A minibinder against the strand edge of a DUF3224 domain-containing protein

The site on this DUF3224 domain-containing protein posed a mixed chemical problem. An exposed strand offered backbone hydrogen bonds among acidic and aliphatic side chains, while beside it lay aromatic residues and polar loops. A partner had to cover the nonpolar surface while compensating polar groups for the water they lost.

Target sequence: MTTHAKGTLDVTDWVESLIAETDGQAKQATAHSQAAFSGDLEGNGRSDWLLTYPADGPAHFVGTQRFEGKVAGRAGSFVLHVRGTFDGAGAHVTWDVVPGSASGELAGLTGSGGYENADYTLDFSLA

Starting binder, 65 residues: MRRRFRYAAVELPPSEFPSLIRAIMRAADGRYRVVLRRLSPDRWRLQVFDEDGEEVARAILRPRR

This is the structural model for those sequences.
């Protein structure tokens, strides 16, 4: 059985550093961020990102988000593998729960989803 | 001392913050660092540091009322 979760996330902290530059090539950066989750997920996420900034077009990023909080009232934590882009219309992200990463009342959680700007979804199953 | 520090107060919704950071990173002439922190429900501080660690810009960002 798959359950649909939705809500909003708010980035509360973002620290980003350029780490490499090649003449005529896309810049690269690392970042750390924190976000608050509201809605069907209630809690906080800490994230680590790798970003690529081509000279034109969207920025591209990959990273991890460690969620700590509640999913539909069940307390625990899990990790998401995240990938996305940012363009002029905003952030476009897909994510998957890393198998084996969930703990607490969320042990065995699997799922996938993403977010558009601040509006997230997670379609999840508990084992 | 180095007195080319820039300060601004800007009405910019949070959905546009990534575009601002992208513009800064594309324009940077070195390994700059950007720090964005929420100060209150509707106020944010953006700071930019050059590769020597000097703060070269700061903005207070808030959504339009």
């Amino acid at each position: 059985m798959t359950t649909h979760a939705k809500g909003t996330l708010d980035v509360t902290d973002w620290v980003e550093s350029l780490i490499a530059e090649t003449d005529g090539q896309a810049k690269q950066a690392t970042a750390h961020s924190q976000a608050a989750f509201s809605g069907d997920l209630e809690g906080n996420g800490r994230s680590d990102w790798l970003l690529t900034y081509p000279a034109d077009g969207p920025a591209h990023f990959v990273g991890t988000q460690r969620f700590e909080g509640k999913v539909a009232g069940r307390a625990g934590s899990f990790v998401l593998h995240v990938r996305g882009t940012f363009d002029g219309a905003g952030a476009h992200v897909t994510w998957d729960v890393v198998p084996g990463s969930a703990s607490g009342e969320l042990a065995g959680l699997t799922g996938s989803g993403g977010y558009e700007n601040a509006d997230y979804t997670l379609d999840f199953s508990l084992a | 001392m180095r007195r080319r520090f820039r300060y601004a107060a800007v009405e910019l919704p949070p959905s546009e913050f990534p575009s601002l950071i992208r513009a800064i990173m594309r324009a940077a002439d070195g390994r700059y660092r950007v720090v964005l922190r929420r100060l209150s429900p509707d106020r944010w501080r953006l700071q930019v540091f050059d590769e020597d660690g000097e703060e070269v810009a700061r903005a207070i960002l808030r959504p339009r009322r």

The binder's second strand paired with the backbone of target T12, W14, E16 and L18, and its first helix lay against target W14, Y53 and F86. All structures, and all verdicts on binding, came from computation rather than measurement. Each variant was compared with the best design up to that point, called the parent sequence.

Variant 1. R22Y/M25V/R38K changed two helix residues lying against target Y53, and a strand arginine resting on target T12. It was predicted to impair binding severely. Y22 added packing on target P58 and D87, and K38 formed a salt bridge to target D10, but V25 no longer reached target E16. A short, branched side chain may have suited the helix poorly.

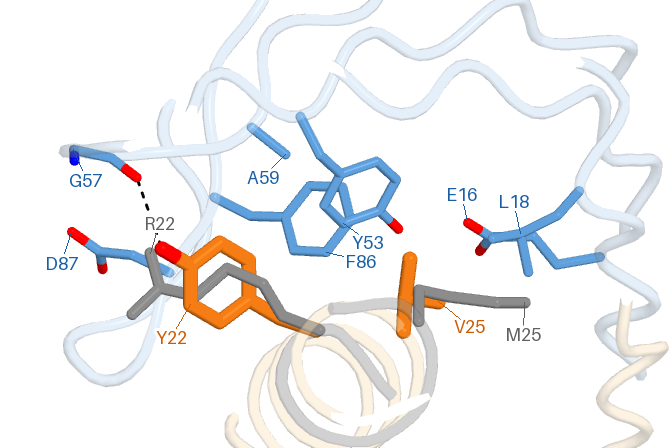
R22Y/M25V, with old side chains gray, new ones orange, and target residues including E16, Y53 and F86 blue. Dashes in these pictures mark polar contacts in a single prediction; the text goes by what most predictions agree on, which may be fewer bonds.

Variant 2. I21Q/R22Y/R26I/R33S replaced residues touching, respectively, target W14, Y53, the P54 and G57 backbone, and V15. It greatly underperformed in silico. No reliable complex emerged to explain this, although isoleucine could not have supplied arginine's side-chain hydrogen bonds.

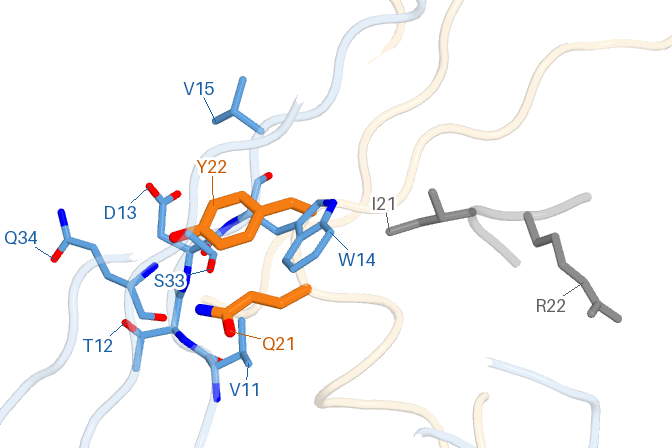
I21Q/R22Y, overlaid on the parent's pose, with target residues including V11 to V15.

Variant 3. Y32I/R33T/R38K altered strand residues that met target L18, V15 and T12. It was predicted to improve binding and became the parent sequence. I32 kept the backbone bond to target L18 and added packing, T33 hydrogen-bonded to target S17, and K38 formed a salt bridge with target D10. These side chains probably reinforced the strand pairing, though their separate contributions were unresolved.

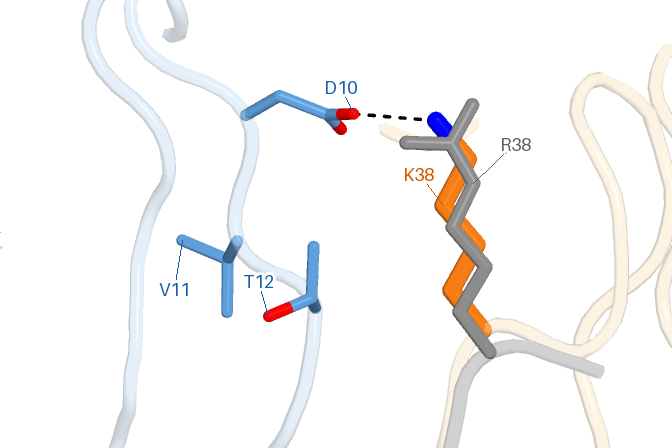
R38K beside target D10, V11 and T12.

Variant 4. R26I/G30N/I32L/R37A replaced the arginine bonded to the target's P54–G57 loop, a peripheral glycine, the isoleucine on target L18, and the arginine paired with target D13. Predicted binding was sharply diminished, and the binder's placement became uncertain. Removing two cationic hydrogen-bond donors beside an acidic surface was a plausible cause.

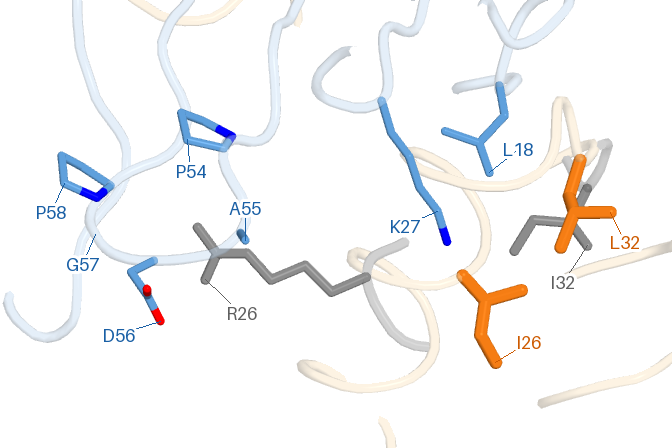
R26I/I32L, overlaid on the parent's pose, with target L18, K27 and P54 to P58.

Variant 5. M25W/T33R/K38T changed the methionine lying against target E16, L18 and Y53, along with the partners of target S17 and D10. It underperformed by a wide margin in silico and gave no dependable structure. Tryptophan may have been too bulky, and threonine could not retain the salt bridge.

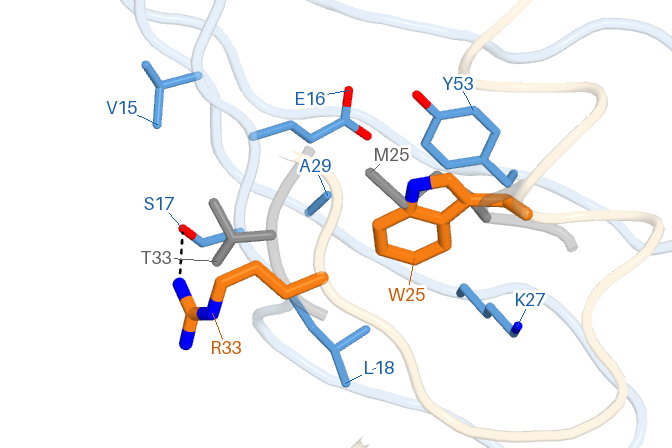
M25W/T33R with target residues including E16, S17, L18 and Y53.

Variant 6. R22K/R26Y/K38S replaced two arginines bonded to the target backbone and the lysine paired with target D10. It was predicted to impair binding greatly. Y26 made several loop contacts, but K22 lost packing on target A59 and D87, and S38 lacked the salt bridge. The tyrosine's contacts apparently could not compensate.

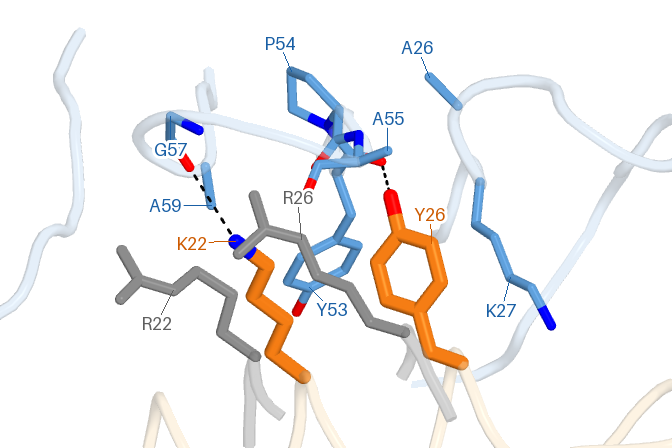
R22K/R26Y with target residues including K27, Y53, P54 and G57.

Variant 7. I21P/R26Q/R31K/L36M changed a residue that only grazed the target, together with those contacting its P54–G57 loop, L18–A20 segment and W14. It underperformed badly in silico, and its contacts could not be assigned. Proline may have distorted the helix, while glutamine lacked arginine's charge and reach.

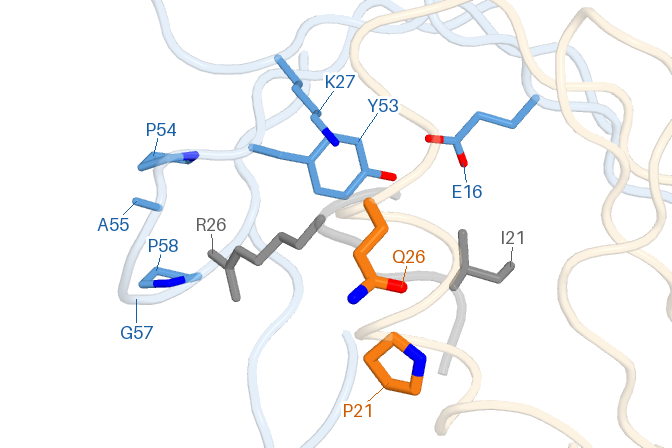
I21P/R26Q, overlaid on the parent's pose, with target residues including E16, Y53 and P54.

Variant 8. In S15P/P18W/S19G/W44Y, the old P18 had rested on target F86 and S19 had bonded to the target D87 backbone, while S15 and W44 made little contact. The variant was predicted to boost binding and became the parent sequence. W18 spanned target V11, W14 and F86, P15 met target N117, G19 made a backbone bond with target D87, and Y44 hydrogen-bonded to target D10. Fuller coverage of the aromatic patch probably helped, although no mutation was tested alone.

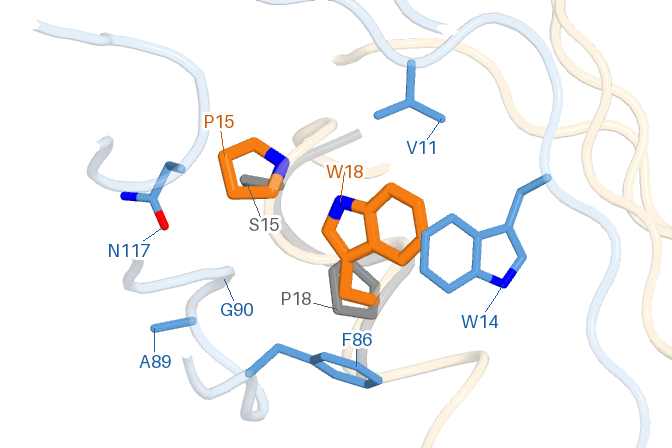
S15P/P18W with target residues including V11, W14, F86 and N117.

Variant 9. R22Y/V34A/R37K altered the arginine lying across target Y53, A59, F86 and D87, and the strand partners of target E16 and D13. It underperformed in silico. All three positions kept their contacts and Y22 added target P58, so the local interactions offered no explanation. Indirect shifts, including loss of the bond between G19 and target D87, may have mattered.

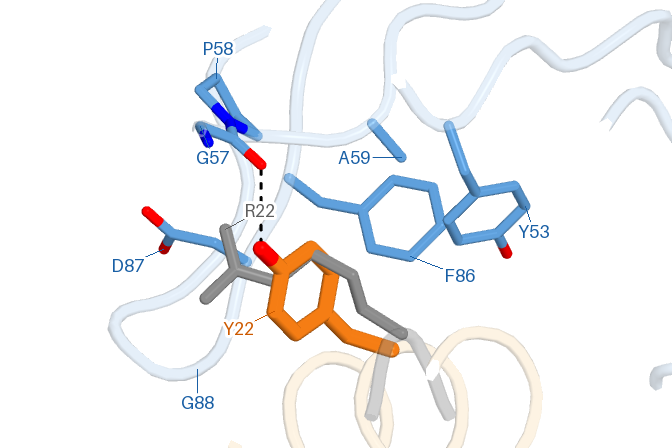
R22Y with target residues including Y53, P58, F86 and D87.

Variant 10. R26Y/I32M/V34W/K38H replaced the loop-binding arginine and the strand partners of target L18, E16 and D10. The mutations were predicted to diminish binding severely. No trustworthy pose resulted, so crowding by tryptophan and loss of positive charge remained conjectures.

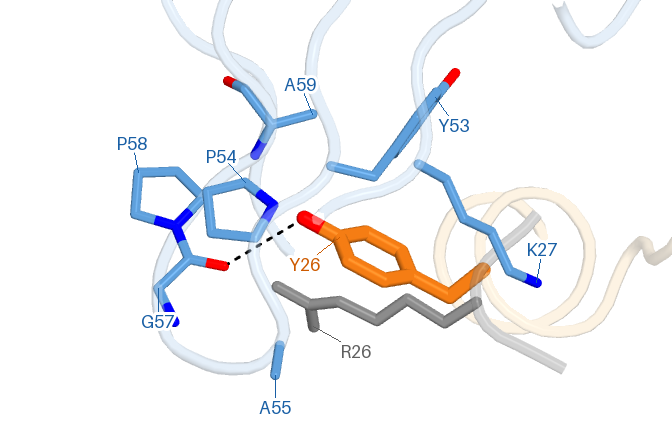
R26Y with target residues including K27, Y53, P54 and G57.

Variant 11. M25Q/V35L/L36A changed the methionine against target E16, L18 and Y53, and strand residues meeting target V15 and W14. It greatly underperformed in silico. Those contacts persisted and Q25 added a bond to the target E16 backbone, but the helix lost contacts with target G57, D87 and N117. Burying a polar amide may have cost more than the new bond returned.

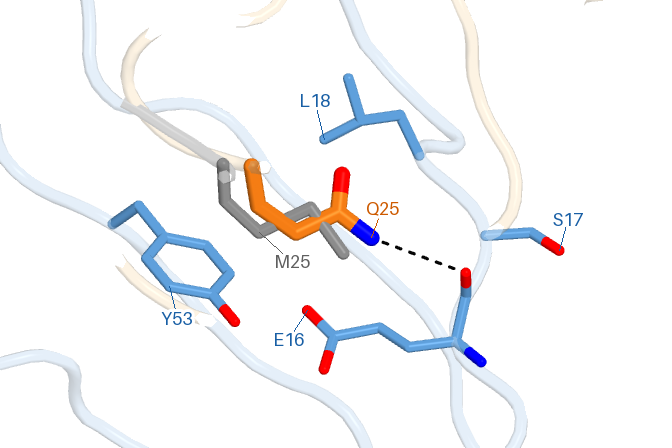
M25Q with target E16, S17, L18 and Y53.

Variant 12. R22H/M25V/T33S/V35L altered two helix residues on target Y53 and the partners of target S17 and V15. Predicted binding was strongly impaired. The strand contacts survived and H22 hydrogen-bonded to target Y53, but H22 lost target G57, A59 and D87, while V25 lost target E16. Both helix replacements were probably too short.

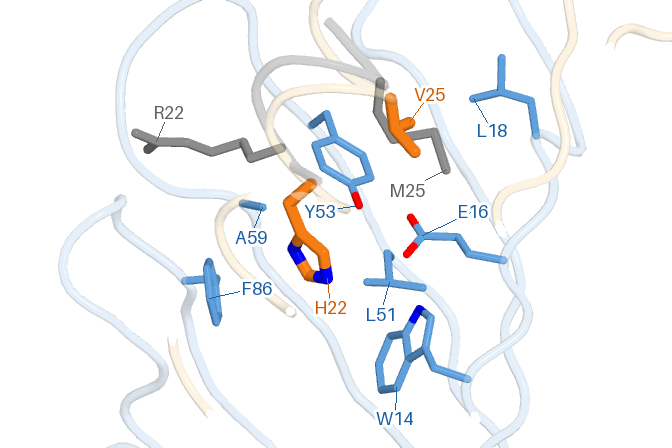
R22H/M25V with target residues including E16, L18, Y53 and F86.

Variant 13. R26K/I32Q/K38R exchanged the residues contacting the target's P54–G57 loop, L18 and D10. It underperformed heavily in silico, with no well-defined binding mode. Because net charge was conserved, side-chain geometry or the loss of nonpolar packing seemed the likelier cause.

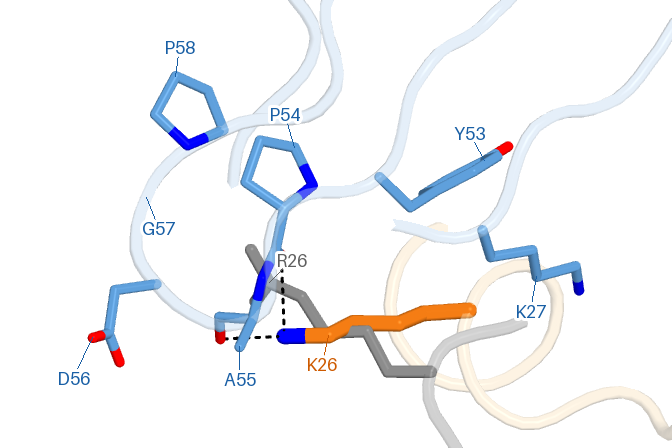
R26K with target K27 and Y53 to P58.

Variant 14. E16Y/R22K/R26K/Y44F changed a marginal neighbor of target G88, both arginines bonded to target G57, and the tyrosine bonded to target D10. It was predicted to diminish binding greatly. Y16 remained peripheral, neither lysine bonded to target G57, and F44 lacked the hydroxyl for target D10. Lysine's single ammonium group appeared a poor substitute for the broad guanidinium.

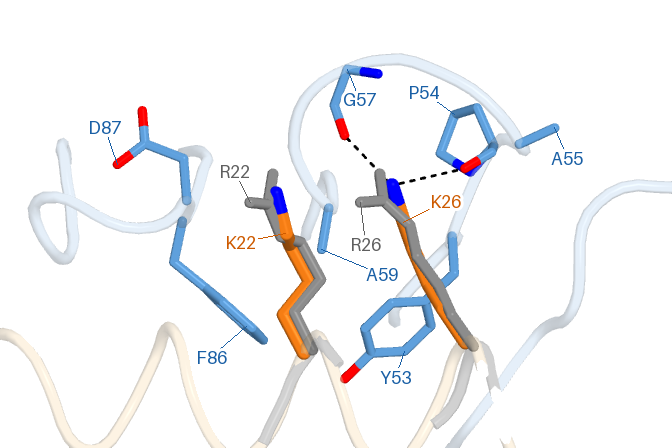
R22K/R26K with target residues including Y53, P54, G57 and F86.

Variant 15. E16S/R22P/R26K/L36P replaced the same peripheral glutamate and two arginines, plus the leucine paired with the target W14 backbone. A large impairment of binding was predicted. P22 retained only packing on target Y53 and F86, K26 lost the bond to target P54, and P36, lacking an amide hydrogen, lost its strand bond. The prolines probably strained both helix and strand.

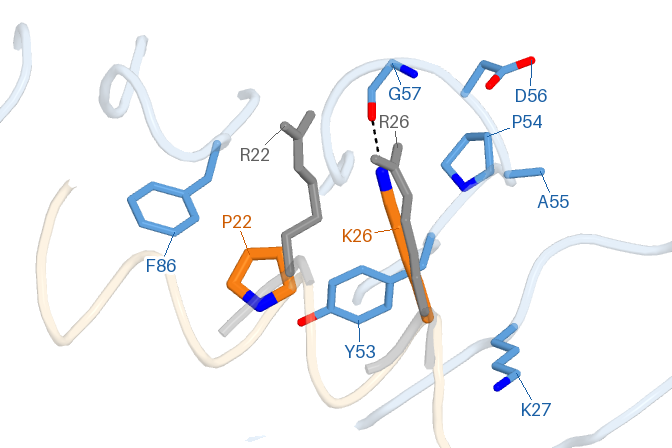
R22P/R26K with target residues including Y53, P54, G57 and F86.

Variant 16. P15T/M25I/R26W/R37K altered partners of the target's N117, L18, P54–G57 loop and D13. It underperformed in silico. K37 kept its salt bridge, but T15 lost target N117 and I25 lost target L18. W26 lay against the loop without hydrogen-bonding to it, suggesting that packing replaced arginine's role only in part.

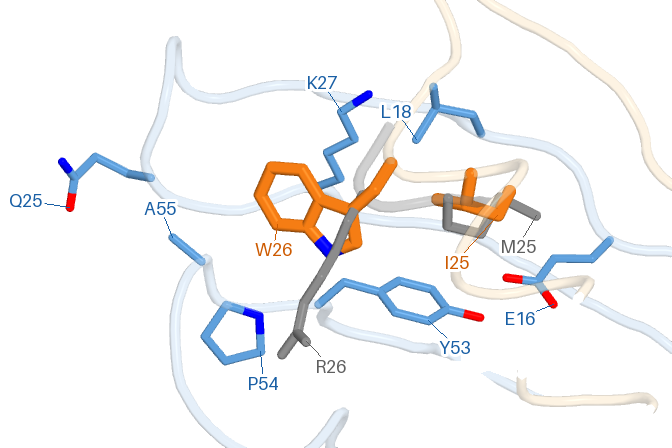
M25I/R26W with target residues including E16, K27, Y53 and P54.

Variant 17. P15Q/R26D/T33Y changed residues touching the target's N117, P54–G57 loop and S17. It was predicted to impair binding severely. Q15 made no stable contact, Y33 traded a hydrogen bond for packing, and D26 kept only its backbone bond to target K27. The carboxylate was probably ill suited to the loop's carbonyls and to target D56.

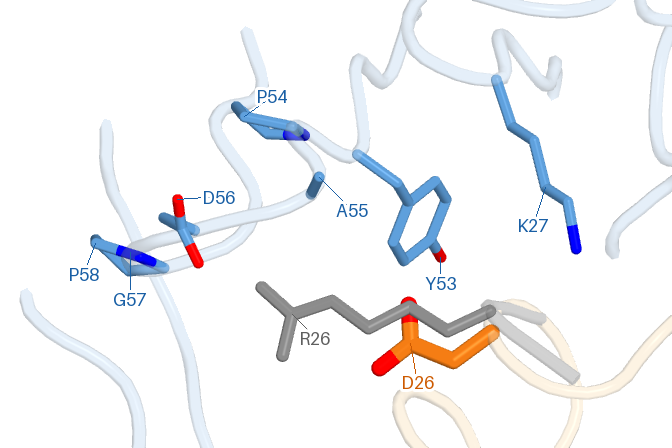
R26D with target K27 and Y53 to P58.

The best design was variant 8, which combined S15P/P18W/S19G/W44Y with the inherited Y32I/R33T/R38K. It far outperformed the starting binder in silico, and its interface was modelled with confidence.

Final sequence: MRRRFRYAAVELPPPEFWGLIRAIMRAADGRITVVLRKLSPDRYRLQVFDEDGEEVARAILRPRR

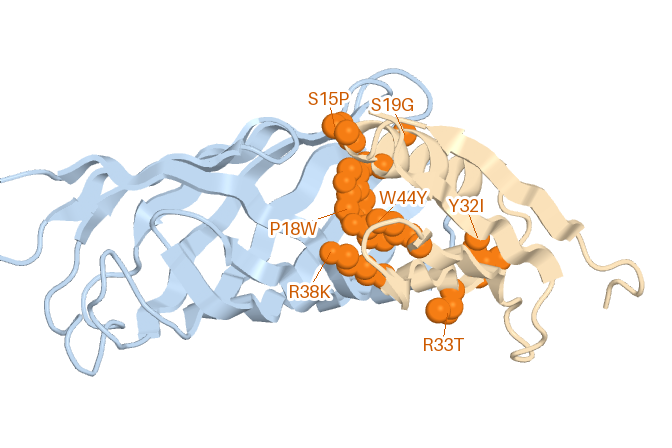
The final complex, with the target pale blue, the binder pale orange, and side chains that differ from the start as orange spheres.

The predictions favored a helix bearing three long side chains: R22 across target Y53 and F86, M25 against target E16, L18 and Y53, and R26 donating hydrogen bonds to the target's P54–G57 loop. Every underperforming variant changed at least one of these, though always alongside other mutations. The preferred helix also placed a large aromatic residue, W18, over target V11, W14 and F86, accompanied by P15 and G19.

Along the strand, the predictions favored intact backbone pairing at binder positions 32, 34, 36 and 38, with side chains matched to their neighbors. Aliphatic I32 and V35 met target L18 and V15, the T33 hydroxyl met target S17, and cationic R37 and K38 met target D13 and D10, the latter also bonded by Y44. They disfavored variants that put proline within the paired strand or mid-helix, gave position 25 a branched, polar or bulky residue, or replaced R22 or R26, even with lysine.